# Fitting a nanobody to excinuclease ABC subunit C

On the surface of bacterial excinuclease ABC subunit C, a helix displays leucine and isoleucine among charged and polar side chains, with a strand and a loop nearby. Our starting nanobody covers this patch with its three binding loops, CDR1 to CDR3, and some of its framework.

Target sequence: MYYVYVLRSKKDGKLYTGFTENPEKRLKKHNTGEVLSTKGRGPFEIVYFEGCKNKTDALHREIYLKTSWGKRYVKNRIKNYMKIQNKLATVG

Starting nanobody: QVQLVESGGGLVQPGGRLRLSCAASGFISSILYVQWYRQSPGTERELVAAIILYGGMTDYGDSVKGRFTISRDNAKTTVYLEMNSLKPEDTATYYCSASTRDDDYWGRGTQVTVSS

Modelled complex:
Amino acid sequence: MYYVYVLRSKKDGKLYTGFTENPEKRLKKHNTGEVLSTKGRGPFEIVYFEGCKNKTDALHREIYLKTSWGKRYVKNRIKNYMKIQNKLATVG
Amino acid sequence: QVQLVESGGGLVQPGGRLRLSCAASGFISSILYVQWYRQSPGTERELVAAIILYGGMTDYGDSVKGRFTISRDNAKTTVYLEMNSLKPEDTATYYCSASTRDDDYWGRGTQVTVSS
């Protein structure tokens, strides 16, 4: 099973898209600063993921989700989660 | 670690052609796919083309489909962007990106200018 996942940084509130065979193990690497592209942005939480059987299908999907169109798709897909996070940020 | 170097940019007239190269070095066996992005001043970076190295599946941005071709050499150390029928709208800095399971790597970019 291959996963395309989306993280939210609790530090900057911005999203990150990645590819993995093990989302829990990958999240730990992000949160320990072991991933160069996200170093300094921790801690993270997984806010969205997709799984499929074929590695090429997953990689093609990751490519799409990294585009402006794909980022818009994800933000719309998790819009209710984002509304809760924005409400918490304005109260704090 | 992966290092990327773009080359082949320059000044061409509308209707012209260019071939960009992205030479990869380091742990190149870890690369899953390569992308070309472009960015003009005052605009968002946009995906131009992508190739998934295993199997050779390609994808293109709508504005370049049919005019640009992404490919790789047999050694899989260099990825090319063949740009045909160039338009002034194609003027941008072009960046090569290589993605592994763990990280994304970027080149410094090469300038393409299409002007009469």
């Amino acid at each position: 099973m291959y996963y395309v996942y989306v993280l939210r940084s609790k530090k900057d509130g911005k999203l990150y898209t990645g590819f993995t065979e093990n989302p829990e193990k990958r999240l730990k690497k992000h949160n320990t600063g072991e991933v160069l592209s996200t170093k300094g942005r921790g801690p993270f939480e997984i806010v969205y993921f997709e799984g499929c059987k074929n590695k090429t299908d997953a990689l093609h999907r990751e490519i799409y989700l990294k585009t402006s169109w794909g980022k818009r798709y994800v933000k719309n897909r998790i819009k209710n989660y984002m509304k809760i996070q924005n409400k918490l940020a304005t109260v704090g | 670690q992966v290092q990327l170097v773009e080359s082949g940019g320059g000044l061409v007239q509308p209707g012209g052609r260019l071939r960009l190269s992205c030479a990869a070095s380091g742990f190149i066996s870890s690369i899953l796919y390569v992308q070309w992005y472009r960015q003009s001043p005052g605009t968002e970076r946009e995906l131009v083309a992508a190739i998934i190295l295993y199997g050779g599946m390609t994808d293109y941005g709508d504005s370049v489909k049919g005019r640009f071709t992404i490919s790789r050499d047999n050694a899989k150390t260099t990825v090319y962007l063949e740009m045909n029928s160039l338009k002034p709208e194609d003027t941008a800095t072009y960046y090569c990106s290589a993605s592994t399971r763990d990280d994304d790597y970027w080149g410094r970019g090469t300038q393409v200018t299409v002007s009469s």

All structures and binding effects here are computed estimates that experiments would have to confirm. Each variant is built on the reference, the best design so far, and compared with it. Mutations are always in the nanobody, and numbering runs sequentially along each chain, not by an antibody scheme.

## Y33H and D103K

According to the prediction, the Y33H/D103K variant binds worse than the reference. In CDR1, Y33 rests against target L59, E62 and I63 and hydrogen-bonds to E62 and K66. In CDR3, D103 bonds to the backbone of target L36 and S37. Histidine is shorter and lysine reverses the charge, so either could be responsible.

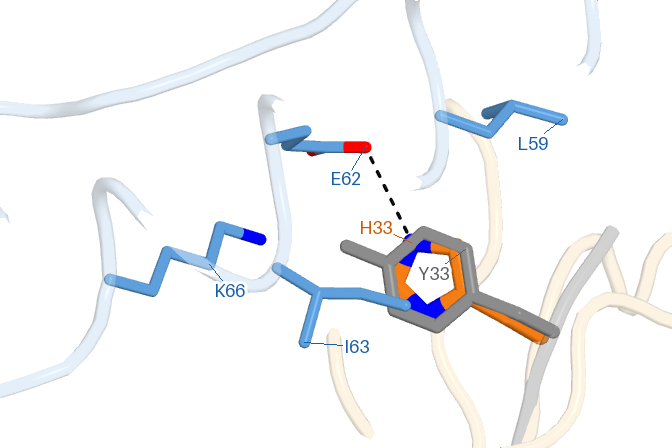
Y33H, with the old side chain in gray, the new in orange, and target L59, E62, I63 and K66 in blue. Dashes in these pictures mark polar contacts in a single prediction; the text counts only contacts that most of the models share.

## Y33W and D59E

With Y33W and D59E in place, predicted binding is far weaker. Tryptophan adds bulk and lacks tyrosine's hydroxyl, while glutamate may overshoot the hydrogen bond from CDR2's D59 to target H60. No reliable bound structure emerges to check either idea.

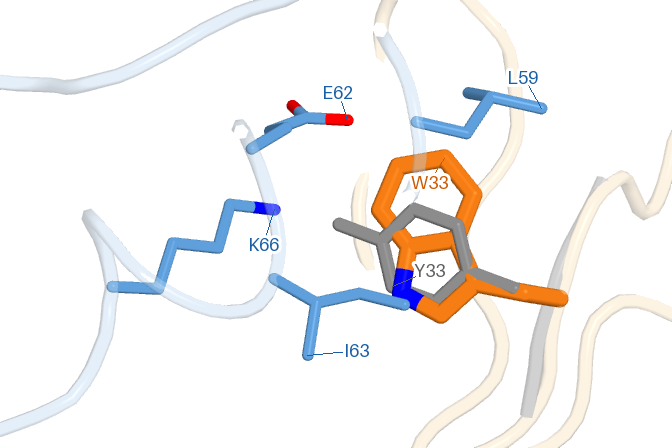
Y33W, overlaid on the reference pose, near target L59, E62, I63 and K66.

## L32M, Y33F and D102T

Given L32M, Y33F and D102T, the variant is expected to fall far short of the reference. It alters the leucine touching target F19 and L59, deletes Y33's hydroxyl, and removes the charge that pairs with target R26. Their separate costs are unknown.

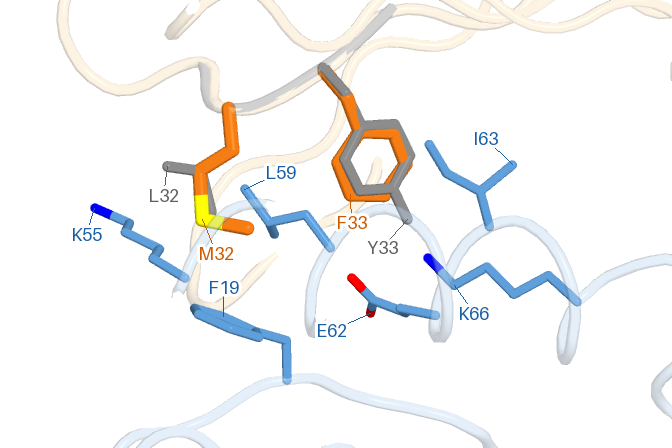
Y33F and L32M, overlaid on the reference pose, near target F19, L59, E62 and K66.

## L32Y, D59E and D102T

The L32Y/D59E/D102T variant is predicted to bind far worse. Keeping Y33 is evidently not enough. A ring at position 32 may crowd target F19 and L59, while the other mutations could disrupt polar links to target H60 and R26.

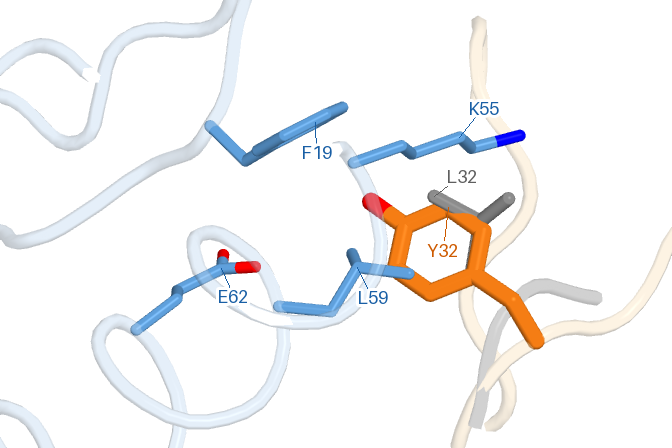
L32Y beside target F19, K55, L59 and E62.

## I52L and G56N

With I52L and G56N, modelled binding stays about the same, and the reference stands. CDR2's I52 touches target T56, L59, H60 and I63, whereas leucine reaches only L59. Position 56 of the nanobody makes no lasting contact either way. A new hydrogen bond from D104 to target Y16 may compensate, although R101 now approaches the like-charged target K55.

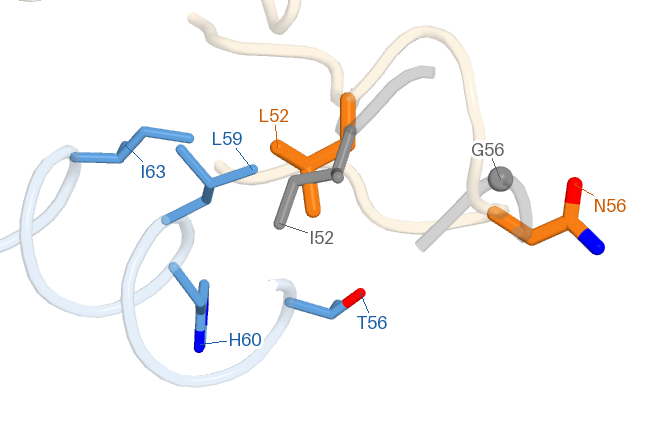
I52L and G56N with target T56, L59, H60 and I63.

## D59N and D103E

D59N and D103E are expected to leave binding far below the reference. Both look conservative, but hydrogen bonds depend on distance and on matching donors with acceptors. Those to target H60 and the L36–S37 backbone may not survive.

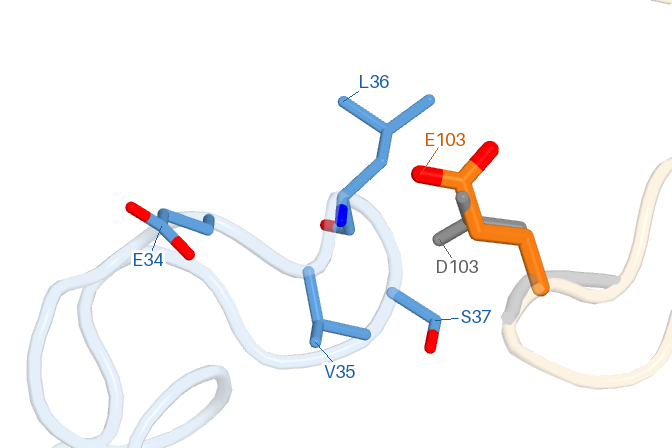
D103E, overlaid on the reference pose, near target V35, L36 and S37.

## Y33I and D103F

In the prediction, Y33I with D103F binds far worse. Neither new side chain can hydrogen-bond, which probably sacrifices links to both the target helix (E62, K66) and its loop (L36, S37).

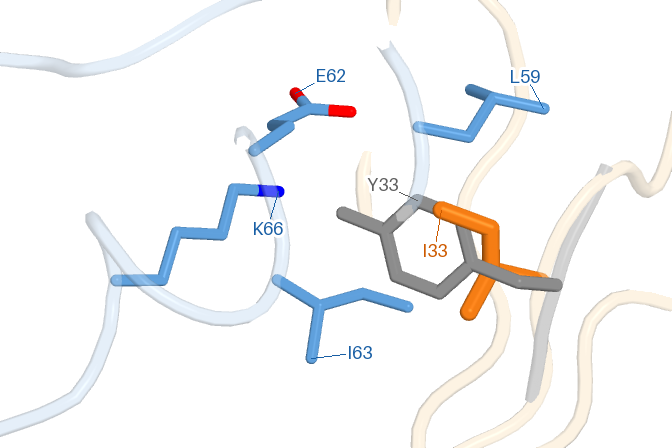
Y33I, overlaid on the reference pose, near target L59, E62, I63 and K66.

## Y33L

With Y33L alone, computed binding is far weaker. This isolates position 33: leucine stays hydrophobic but lacks both ring and hydroxyl. The site seems to need tyrosine's combination, covering target L59 and I63 while bonding to E62 and K66.

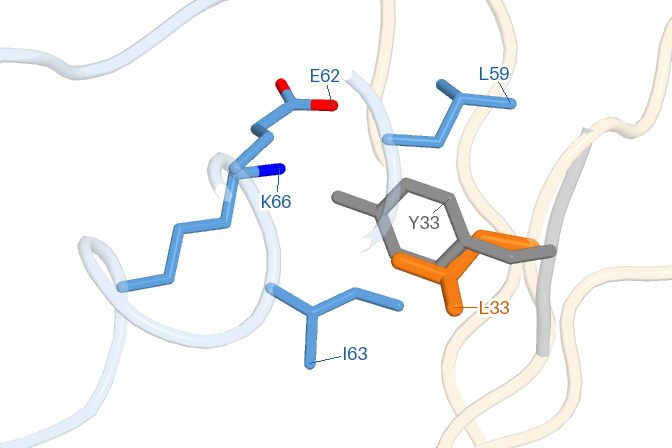
Y33L, overlaid on the reference pose, near target L59, E62, I63 and K66.

## A50V and Y54R

Given A50V and Y54R, binding is expected to fall short of the reference. In CDR2, A50 sits against target I63, where valine may be too large. Y54 only grazes target T56, but its replacement could contribute too.

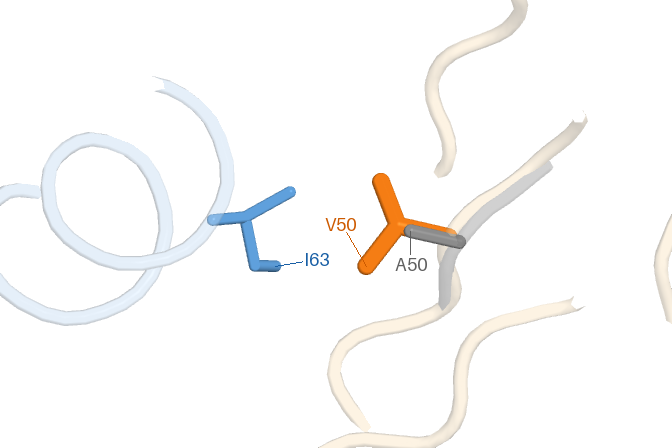
A50V, overlaid on the reference pose, beside target I63.

## D59Y

The D59Y variant is predicted to bind better and becomes the reference. It trades a hydrogen bond to target H60 for packing against I63 and T67, suggesting that this stretch of helix rewards nonpolar cover. Elsewhere, framework L47 meets target K66 and D104 bonds to target Y16, while D102 loses its salt bridge to target R26.

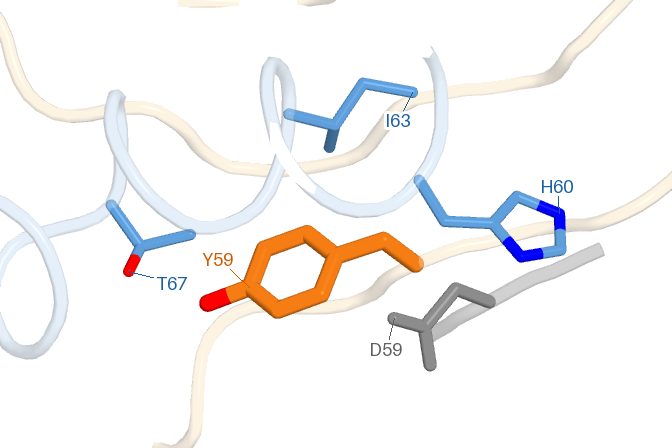
D59Y with target H60, I63 and T67.

## D103T

With D103T in place, the target is engaged about equally well in the prediction, so the mutation is not kept. Threonine gives up aspartate's hydrogen bonds to target L36 and S37 but nestles against both. Other contacts shift, and gains such as a bond from framework E44 to target S68 may balance the losses.

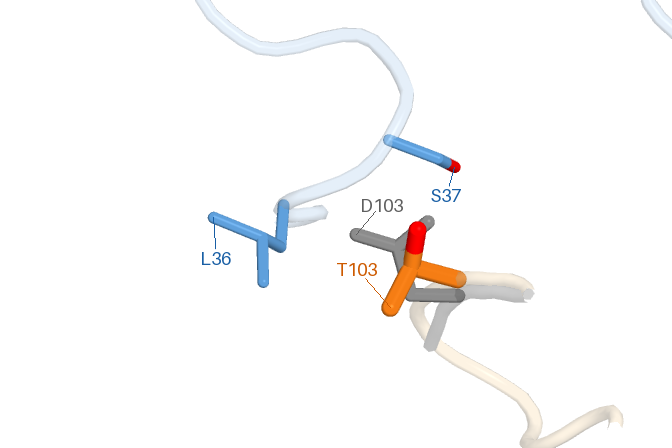
D103T beside target L36 and S37, with the reference overlaid on the new pose.

## I52W, M57T and Y59S

Given I52W, M57T and Y59S, expected binding drops far below the reference. All three original side chains lie against the target helix. Tryptophan may crowd target L59, H60 and I63, while the smaller threonine and serine probably cover less of it.

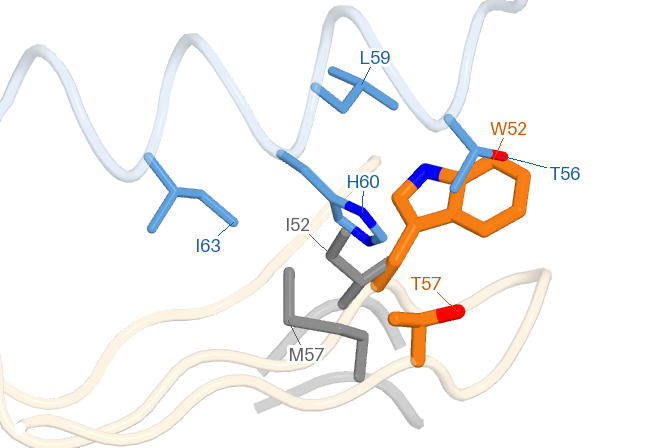
I52W and M57T with target T56, L59, H60 and I63.

## Y33R, I52Y and Y59I

According to the prediction, Y33R/I52Y/Y59I binds far worse. Two tyrosines facing the helix are lost, position 52 grows, and arginine could bring positive charge close to target K66. Without a dependable pose, these remain plausible causes only.

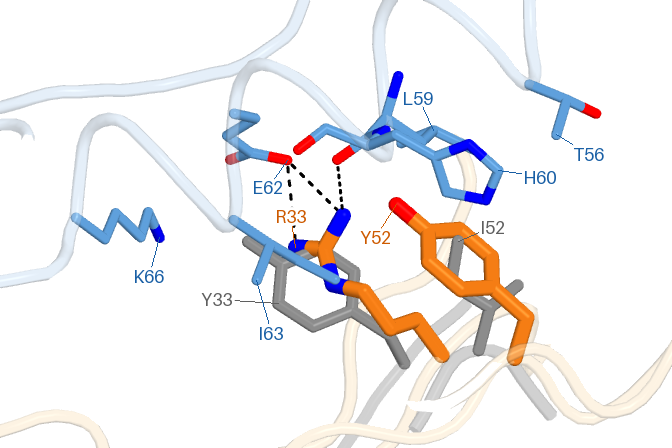
Y33R and I52Y with target L59, H60, E62, I63 and K66.

## M57P, D104E and Y105F

With M57P, D104E and Y105F, predicted binding improves, and all three carry forward. F105 settles against target L36, which tyrosine only brushed. E104 keeps the salt bridge to target K66 but loses the bond to Y16. Proline gives up methionine's contact with target H60, and nanobody D62 releases target W69. Better packing or a stiffer CDR2 may outweigh these losses, but no single mutation can take the credit.

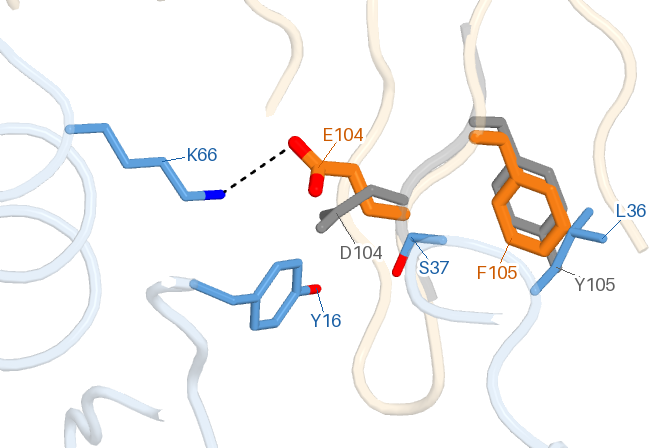
D104E and Y105F with target Y16, L36, S37 and K66.

## D102L

Given D102L, the variant is expected to bind less well than the reference. Its backbone still bonds to target R26, and D62 regains target W69, so the contacts don't explain the decline. Negative charge near that arginine may help even without a salt bridge.

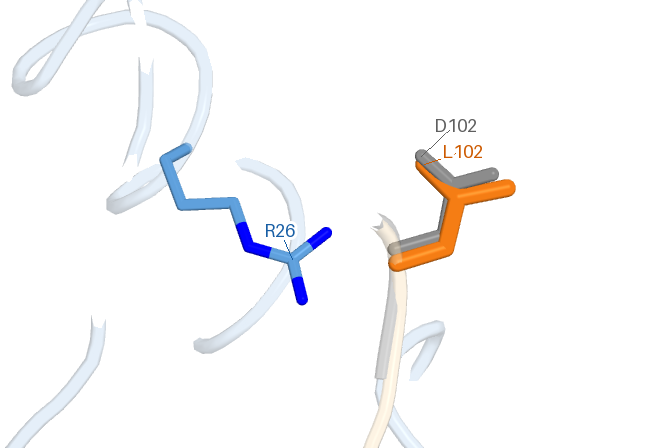
D102L beside target R26.

## Y54I

The Y54I variant is predicted to bind worse. Neither side chain holds a steady contact with the target, and the bond from D62 to target W69 again returns without a net benefit. The cause may be indirect, perhaps in CDR2's shape.

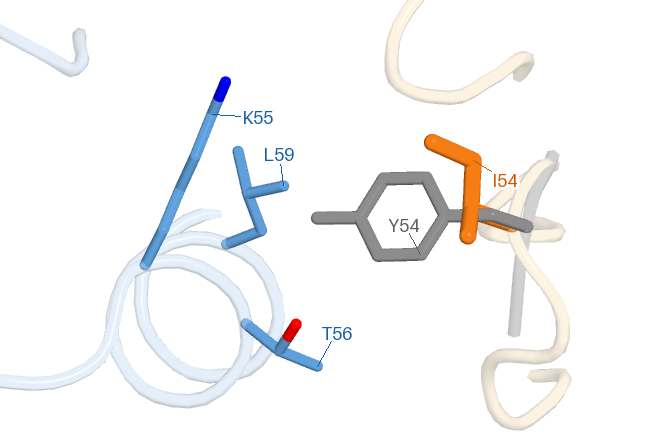
Y54I with target K55, T56 and L59.

## S30G

With S30G in place, modelled binding is far weaker. Contacts offer no explanation, since neither residue consistently touches the target. Glycine's flexibility could loosen CDR1, which presents L32 and Y33.

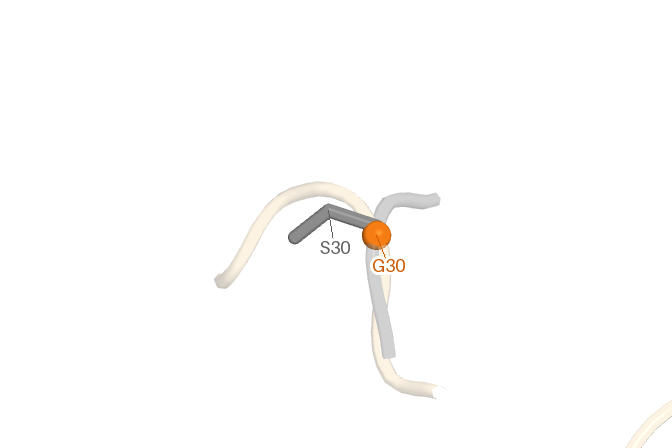
S30G, with no target residue close enough to draw.

## I28T and S99R

Given I28T and S99R, the variant is expected to surpass the reference, and both are kept. S99 only skims target K66. Arginine reaches from CDR3 to form a salt bridge with target E62, lie against F19 and bond to that residue's backbone, despite nearby positive charges on target R26 and K66. Position 28 makes no lasting contact before or after, but the two mutations are not tested separately.

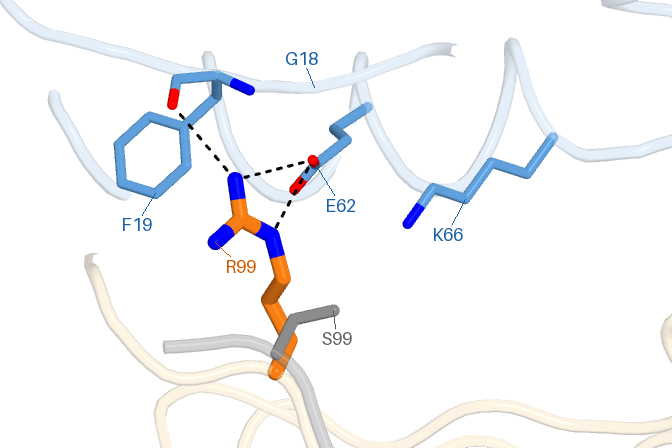
S99R with target G18, F19, E62 and K66.

## The final design

The best design carries I28T, M57P, D59Y, S99R, D104E and Y105F. It is predicted to bind far better than the start, with moderate confidence in the modelled interface.

Final sequence: QVQLVESGGGLVQPGGRLRLSCAASGFTSSILYVQWYRQSPGTERELVAAIILYGGPTYYGDSVKGRFTISRDNAKTTVYLEMNSLKPEDTATYYCSARTRDDEFWGRGTQVTVSS

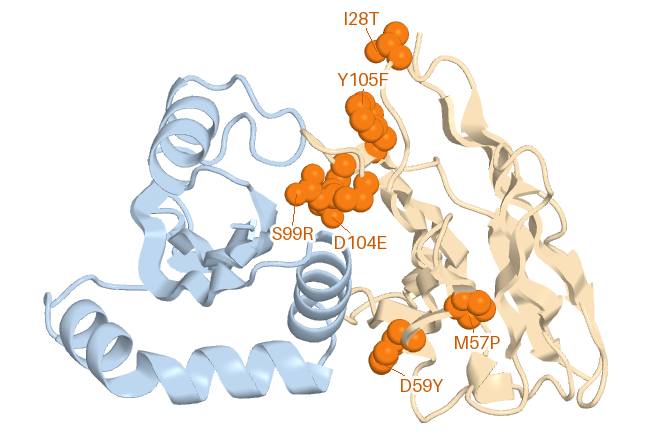
The final complex, with the target pale blue, the nanobody pale orange and the mutated side chains as orange spheres.

## What this target wants

Along the target helix, the predictions favor hydrophobic cover with well-placed polar groups. Nanobody Y33 supplies both, and tyrosine beats aspartate at position 59, beside target T67. Around them, the best design keeps modest aliphatic side chains at 32, 50 and 52.

In CDR3, the favored combination has R99 pairing with target E62, E104 with target K66, and F105 against target L36. Aspartate is preferred to leucine at 102, while 103 accepts aspartate or threonine.

The predictions argue against replacing Y33 and, less firmly because the mutations came in groups, against extra bulk at 32, 50 and 52. They also favor keeping S30 and Y54, a reminder that a loop residue can matter without steadily touching the target.